# Designing a minibinder against NrdR

The target is the transcriptional repressor NrdR from Synechococcus sp.

Target sequence: MQCPSCQHTDSRVLESRAADSGKSVRRRRECLNCEFRFTTYERVETMTITVVKRSGTRETFSRSKLLTGLVRACEKTGLETNRLELLVEEIELQLQQRNQKEITSQQLGDLVLEELGDLSEVAYVRFASVYGKFSGISDFITTLDALRQRNQVKRQLAKIS

Starting binder sequence: GYHFRFLDNLDEEGREQVEKRIEKMEEVLEEGEDDLYEAMMEALIFEMRKNPEYAEAAELAEREMRELLEEYREARRQ

Here is the predicted structure of the unmutated complex.
């Protein structure tokens, strides 16, 4: 880490502490050349994700926009905002793990629906409808049947355990 | 089950597709999942409104399907 005072690259760490709710590490450093003391923060590098819409329009992924859509879809479902915030965090993690700077809005919607289907079939249907997942009246039925069958299997496996 | 008059306002292809969805929605309601039925109804109406030829059918469908839902909920309360 380059010293701000003399540009020497060697320093020793005097203290390390978690910062930003564990998302970064704060380190107090001392330059081995001039003894100047300075502070550094280390955090995981994150990509800026671009969402490519069906029109071809591009926009930066927005956590707050996704959360707003989820809150709307989950009205009267009994799901709390805190639970939806956890869902958004999970989606953000999956986006970073893809190691791709771009995602289509359809791919993003599919990721959200996969997680949402485990939480509420009502919310799944409402989000899928507004998000434009379904093309035509009959496509909806096939997708919902698959979700409900998967959830029935999960309930059967839980009974066996 | 229940006969919906709005079906008469659809062309043959639209009616066939909507009838398939209605069958599934009736199964959902018979299972007691009236909140899921309501969400499926809202999704159907939203899709129908995209086609201007179905705008009148969509309005009637919303009234008829909501009426059935309320009848179900009223009967369950008793």
């Amino acid at each position: 880490m380059q010293c701000p005072s003399c540009q020497h690259t060697d320093s020793r760490v005097l203290e390390s502490r978690a910062a930003d709710s564990g998302k970064s590490v704060r380190r107090r450093r001392e330059c081995l050349n001039c003894e100047f003391r300075f502070t550094t923060y280390e955090r995981v590098e994150t990509m800026t994700i671009t969402v490519v819409k069906r029109s071809g329009t591009r926009e930066t992924f927005s956590r707050s926009k996704l959360l707003t859509g989820l809150v709307r879809a989950c009205e009267k479902t009994g799901l709390e905002t805190n639970r939806l915030e956890l869902l958004v965090e999970e989606i953000e993690l999956q986006l970073q793990q893809r190691n791709q700077k771009e995602i289509t809005s359809q791919q993003l919607g599919d990721l959200v629906l996969e997680e949402l289907g485990d939480l509420s079939e009502v919310a799944y249907v409402r989000f899928a409808s507004v998000y434009g997942k379904f093309s035509g009246i009959s496509d909806f039925i096939t997708t919902l049947d698959a979700l409900r069958q998967r959830n029935q299997v999960k309930r059967q496996l839980a009974k066996i355990s | 089950g229940y006969h919906f008059r709005f079906l008469d306002n659809l062309d043959e292809e639209g009616r066939e597709q909507v009838e398939k969805r209605i069958e599934k929605m009736e199964e959902v309601l018979e299972e007691g999942e009236d909140d899921l039925y309501e969400a499926m109804m809202e999704a159907l109406i939203f899709e129908m409104r995209k086609n201007p030829e179905y705008a009148e059918a969509a309005e009637l469908a919303e009234r008829e399907m909501r009426e059935l839902l309320e009848e179900y909920r009223e009967a369950r309360r008793q």

All structures and binding effects described here come from computer modelling, not from measurement.

## The charged edge and the S129 site

What happens when the starting binder receives E31R and F46S?

The variant ranks worse, so the starting design remains the parent sequence, the best so far and the basis for the next round. Binder E31 forms a salt bridge with target R148, whereas R31 puts two positive charges together, a likely cost. Position 46 only grazes target S129 as either residue, and binder A43 loses its contact with target F140.

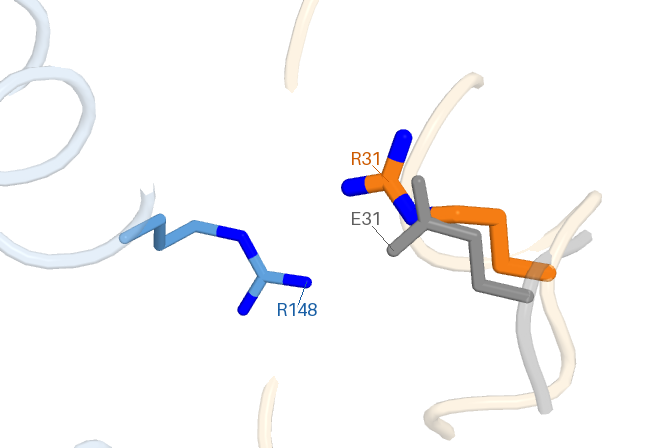
E31R beside target R148, with the old side chain in gray, the new one in orange and the target residue in blue. The close-ups each come from a single predicted structure, whose polar contacts are dashed; only those that persist from model to model count as bonds in the text.

How do Q17L and F46R compare with the parent sequence?

They rank about level with it and are not kept. Binder L17 rests against target I137, as Q17 does, while R46 gains packing and a hydrogen bond with target S129. Losses elsewhere may offset this: binder R21 gives up its hydrogen bond to the target I137 backbone, and binder E33 its salt bridge with target R148.

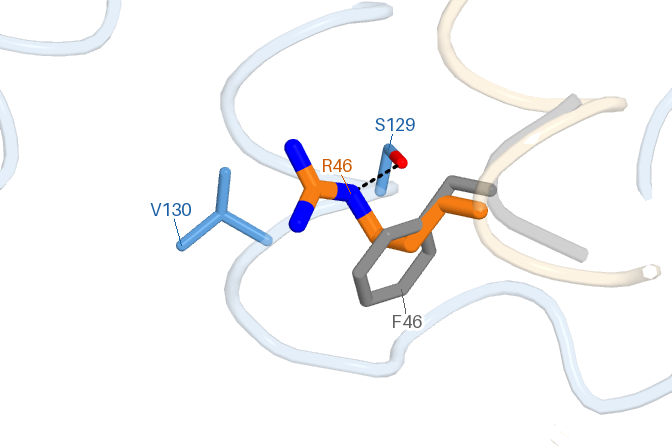
F46R with target S129 and V130.

What if F46R is paired with I45V?

The ranking is again essentially unchanged, and the parent sequence stays. Binder position 45 has no lasting contact with the target as isoleucine or valine. R46 makes the same hydrogen bond to target S129, which suggests that this bond adds little here.

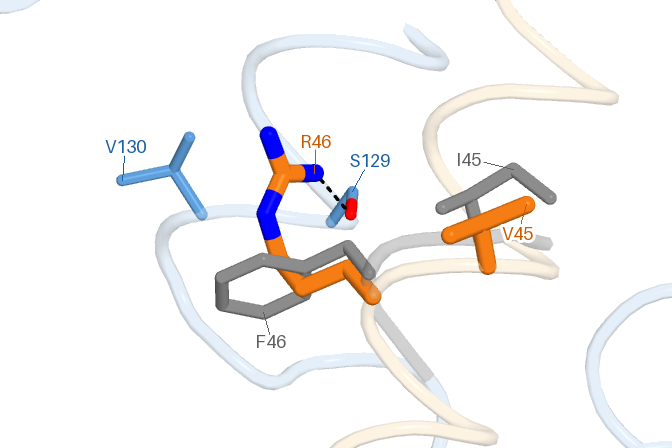
F46R and I45V with target S129 and V130.

## The face of helix 3

What is the effect of L36Q together with L44M?

The calculation strongly disfavors the pair, and the model cannot place this variant reliably on the target. In the parent sequence, L36 lies against target E121, V122 and R148, and L44 against target I137. A polar glutamine may suit the leucine's packing site poorly, but neither mutation can be singled out.

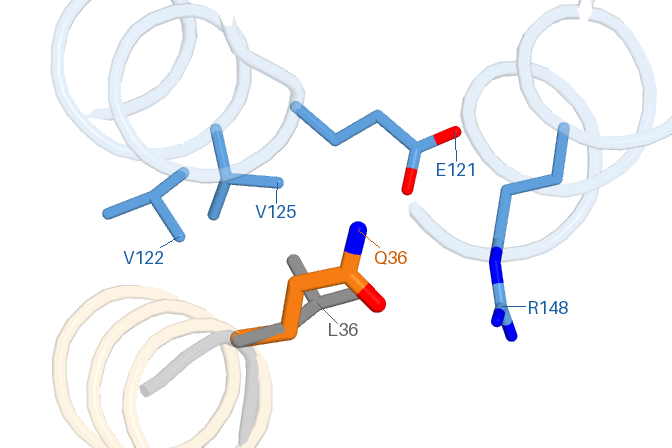
L36Q, laid onto the parent sequence's pose, with target E121, V122, V125 and R148.

Do D35A and F46L alter predicted binding?

They make no appreciable difference and are set aside. Binder position 35 only brushes target V122, with or without its charge. L46 meets target S129 more fully than F46 does, but once more added contact there brings no evident benefit.

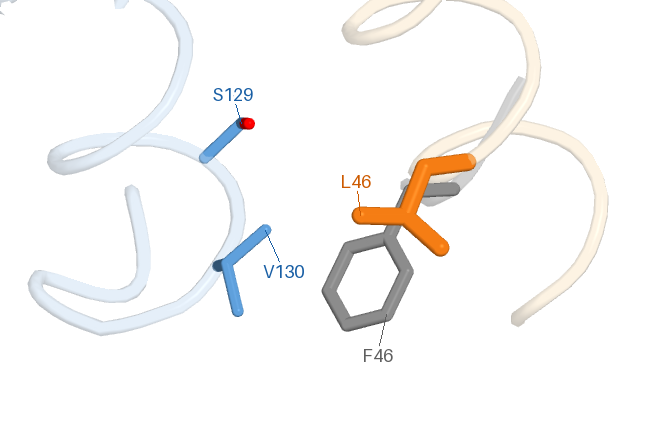
F46L with target S129 and V130.

How does the binder fare with Q17W and M40V?

It ranks worse. W17 keeps the contact with target I137. Binder M40 reaches target F140 and L144, whereas V40 meets V125 and F140. Binder A43 and L44 also lose their hold on target F140 and I137, respectively. The short, branched valine may fit this hydrophobic surface less well, though the tryptophan could contribute.

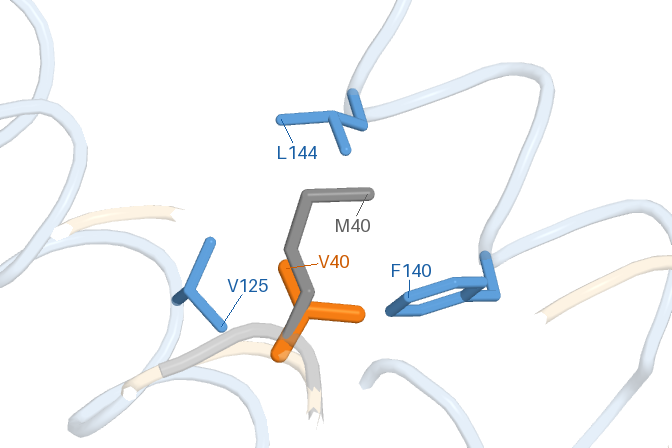
M40V with target V125, F140 and L144.

What follows from A43D and M48E?

These mutations are expected to hurt binding. Binder A43 sits against target F140, while D43 contacts and hydrogen-bonds to target S129 instead. E48 loses the faint contact of M48 with target I137. Binder R21 also leaves I137, and the salt bridge from binder E33 to target R148 breaks. Charge beside a hydrophobic patch probably costs more than the hydrogen bond returns.

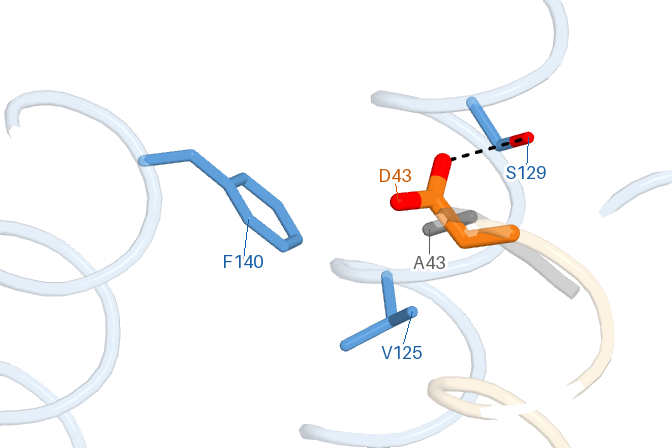
A43D with target V125, S129 and F140.

Where do Q17F and M40W leave the design?

It ranks far worse, with no dependable bound structure to examine. In the parent sequence, Q17 contacts target I137 and the flexible M40 fits against target F140 and L144. A rigid tryptophan may be too large for that space, although this round does not separate it from Q17F.

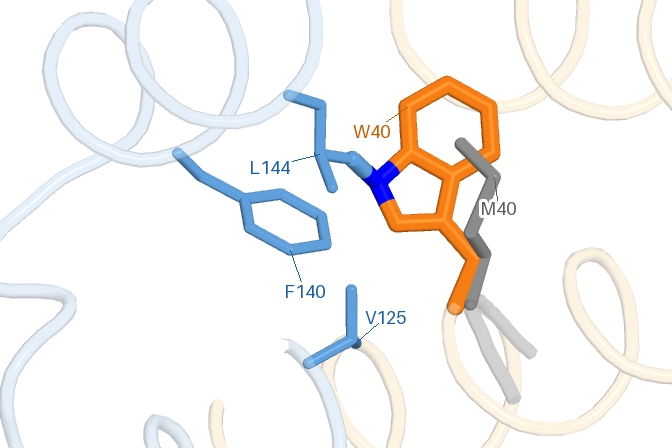
M40W with target V125, F140 and L144.

## The patch around target I137

What do R21A and E47L do together?

They are predicted to boost binding greatly, and the variant becomes the parent sequence. Binder E47 only skims target F134, G136 and I137, whereas L47 packs against these residues and F140. Leucine can cover this nonpolar patch without the cost of burying a charge.

Binder R21 contacts target I137, F140 and I141 and hydrogen-bonds to the I137 backbone, but A21 retains only the I141 contact. Binder K24 gains packing with target D145, while binder M40 loses target F140. The contacts point to L47 as the likelier source of the gain, but removing the long arginine may also let the helices settle.

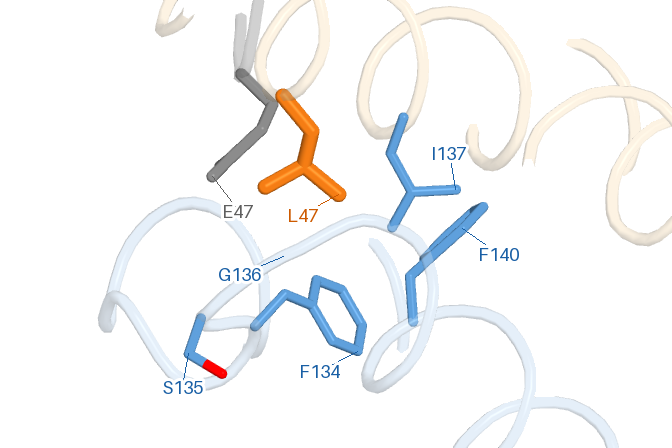
E47L with target F134, S135, G136, I137 and F140.

With A21 and L47 in place, how do Q17W and E33D perform?

The variant ranks far worse. W17 spreads from target I137 onto S138 and I141, but binder A21 loses I141, and binder K24 and L36 lose packing with target D145 and R148, respectively. The shorter D33 drops the salt bridge to R148 while staying near the negative target E121. Both crowding by the ring and the lost charge pair are plausible causes.

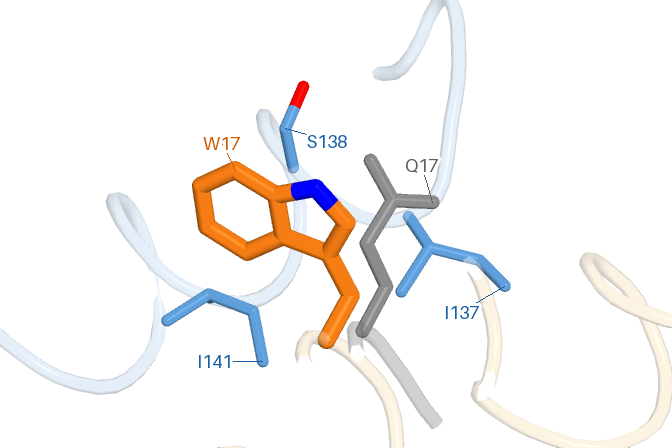
Q17W with target I137, S138 and I141.

## Along the target's helices

What is predicted for L36F with L44V?

The pair is predicted to diminish binding sharply. F36 keeps the leucine's contacts with target E121, V122 and R148 and adds V125 and L144, but binder E31 loses its salt bridge to R148. Binder L44 now touches target I137 and F140, while V44 reaches only F140. The ring's extra contacts apparently fail to make up for these losses.

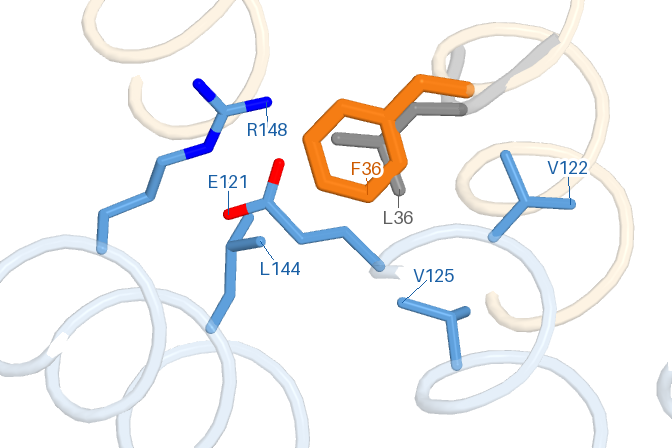
L36F with target E121, V122, V125, L144 and R148.

How does the calculation treat K24H and K50L?

It disfavors them. Binder K24 forms a salt bridge with target D145. H24 still packs there and makes a hydrogen bond, but histidine is mostly uncharged, so the attraction is probably weaker. L50 loses the marginal contact of K50 with target F134, and a new contact between binder K20 and target I141 does not rescue the variant.

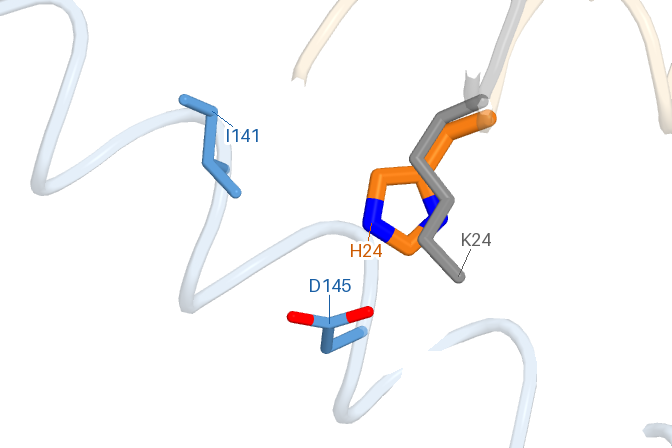
K24H with target I141 and D145.

## Helix 2 and its neighbors

What comes of Q17E and A21Y?

This round ranks worse than the parent sequence. E17 stays against target I137, placing a charge beside a nonpolar side chain. Y21 extends from target I141 onto I137 and F140, but binder L44 loses F140 and binder L47 loses target F134. The tyrosine may gain its contacts at the expense of the helix 3 leucines.

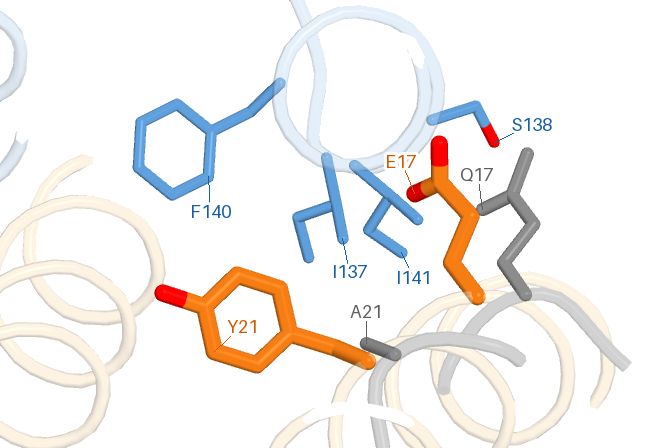
A21Y and Q17E with target I137, S138, F140 and I141.

How do Q17L and F46R fare on the current parent sequence?

They rank better, and both are carried forward. L17 lies against target S138 as well as I137, R46 hydrogen-bonds to target S129 where F46 scarcely reaches it, and binder Y54 gains a contact with I137. In this new parent sequence, A21 touches target F140 as well as I141.

The same pair is neutral in the starting design, so its value depends on R21A, E47L or both. One reading is that L17 now extends a hydrophobic cluster with L47 around target I137.

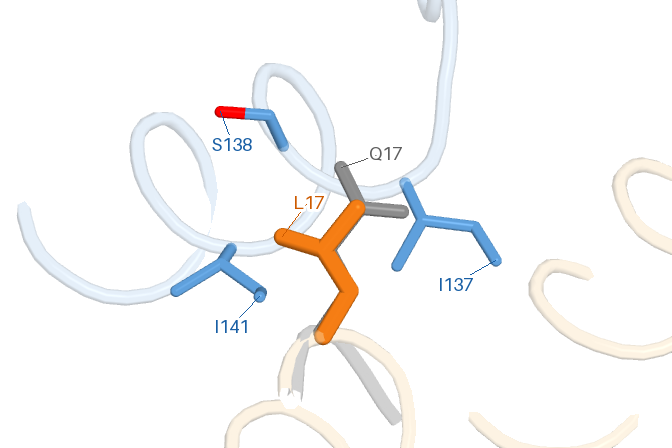
Q17L with target I137, S138 and I141.

What happens when V18K accompanies L36F?

The combination is expected to hurt binding. K18 loses the slight contact of V18 with target I137. F36 adds target V125 to the leucine's partners, while binder A21, A39 and Y54 lose target F140, R126 and I137, respectively. Both variants carrying F36 rank lower, which suggests that the ring disturbs the fit, though neither tests it alone.

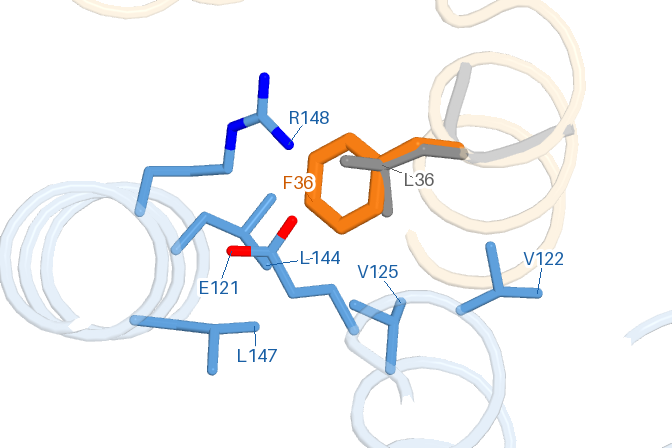
L36F with target E121, V122, V125, L144, L147 and R148.

Where do A21I and I45V rank?

They rank worse. I21 adds target I137 to the alanine's contacts, but binder L17, K24 and L36 lose packing with target S138, D145 and R148, respectively. Binder position 45 still makes no stable contact, and I45V appears in an earlier neutral pair, so the added bulk at position 21 is the likelier cause.

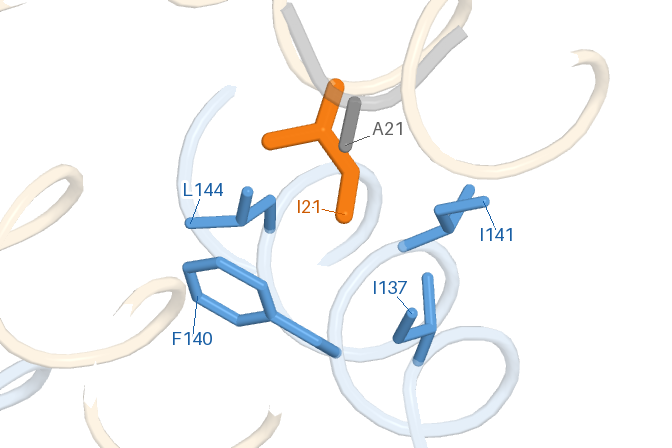
A21I with target I137, F140, I141 and L144.

What is the result of A21F with L47E?

Predicted binding is greatly diminished. F21 adds target L144 to its contacts with F140 and I141. E47, however, leaves target F140 and only grazes F134, G136 and I137, while binder A39 and L44 lose target R126 and F140, respectively. This supports a central role for L47, with the caution that position 21 again changes alongside it.

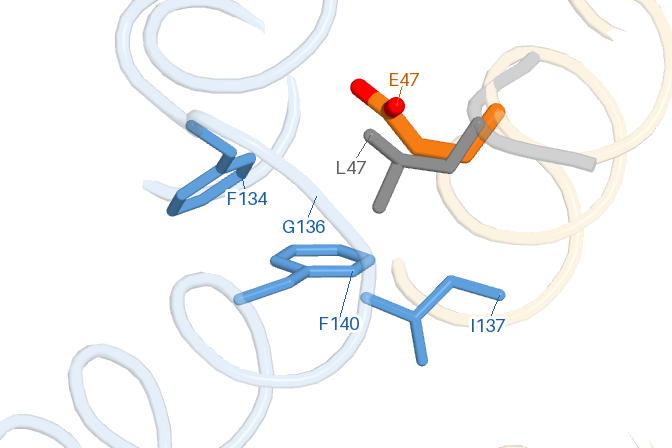
L47E with target F134, G136, I137 and F140.

How does A21I behave in combination with E31Q?

The calculation disfavors the pair, and the parent sequence stands. I21 touches target F140 and I141, just as alanine does. In the parent sequence, E31 forms salt bridges with target R148, R155 and K159, whereas neutral Q31 offers only a hydrogen bond to R148. Binder K24, A39 and L44 also lose packing. Lost charge attraction and extra bulk may both contribute.

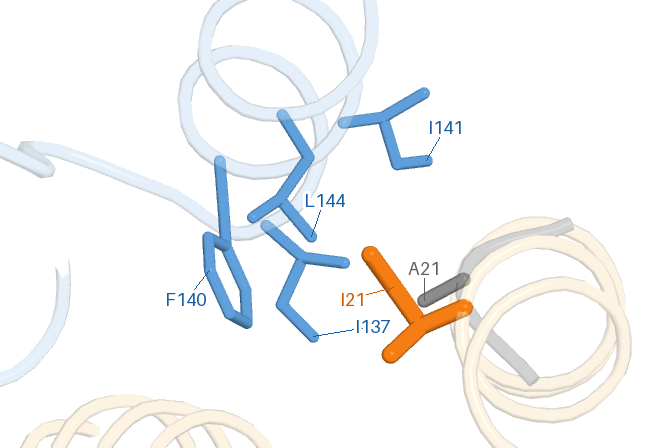
A21I with target I137, F140, I141 and L144.

## The whole interface

The best design carries Q17L, R21A, F46R and E47L. It ranks far better than the starting binder, and its interface is predicted with confidence.

Final binder sequence: GYHFRFLDNLDEEGRELVEKAIEKMEEVLEEGEDDLYEAMMEALIRLMRKNPEYAEAAELAEREMRELLEEYREARRQ

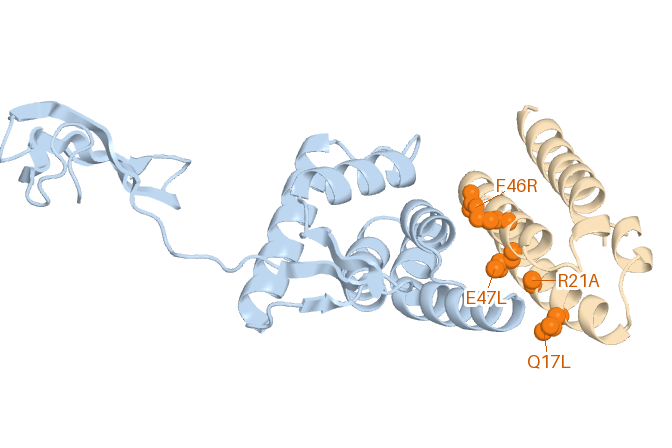
The final complex, with the target in pale blue, the binder in pale orange and the side chains that differ from the start as orange spheres.

The predictions favor a binder that covers the target's F134, G136, I137 and F140 patch with medium-sized nonpolar side chains: leucine at binder position 47, supported by leucines at 17 and 44 and by Y54. Small alanines suit binder positions 21 and 43. Binder L36, A39 and M40 continue the packing along the target's helices, over V122, V125 and L144.

Around this core, the predictions favor complementary charges, with binder K24 facing target D145, binder E31 facing target R148, R155 and K159, and binder E33 long enough to reach R148. Binder position 46 appears more tolerant, and arginine there supplies a hydrogen bond to target S129.

The disfavored variants carry larger residues in place of A21, aromatic rings at binder positions 17, 36 or 40, valine at 40 or 44, polar or acidic residues in the hydrophobic core, or weakened salt bridges. Because the mutations come in pairs, these preferences are inferences. The recurring pattern is that a larger side chain can gain contacts of its own while its neighbors lose theirs, so the predictions favor side chains that let the whole face fit.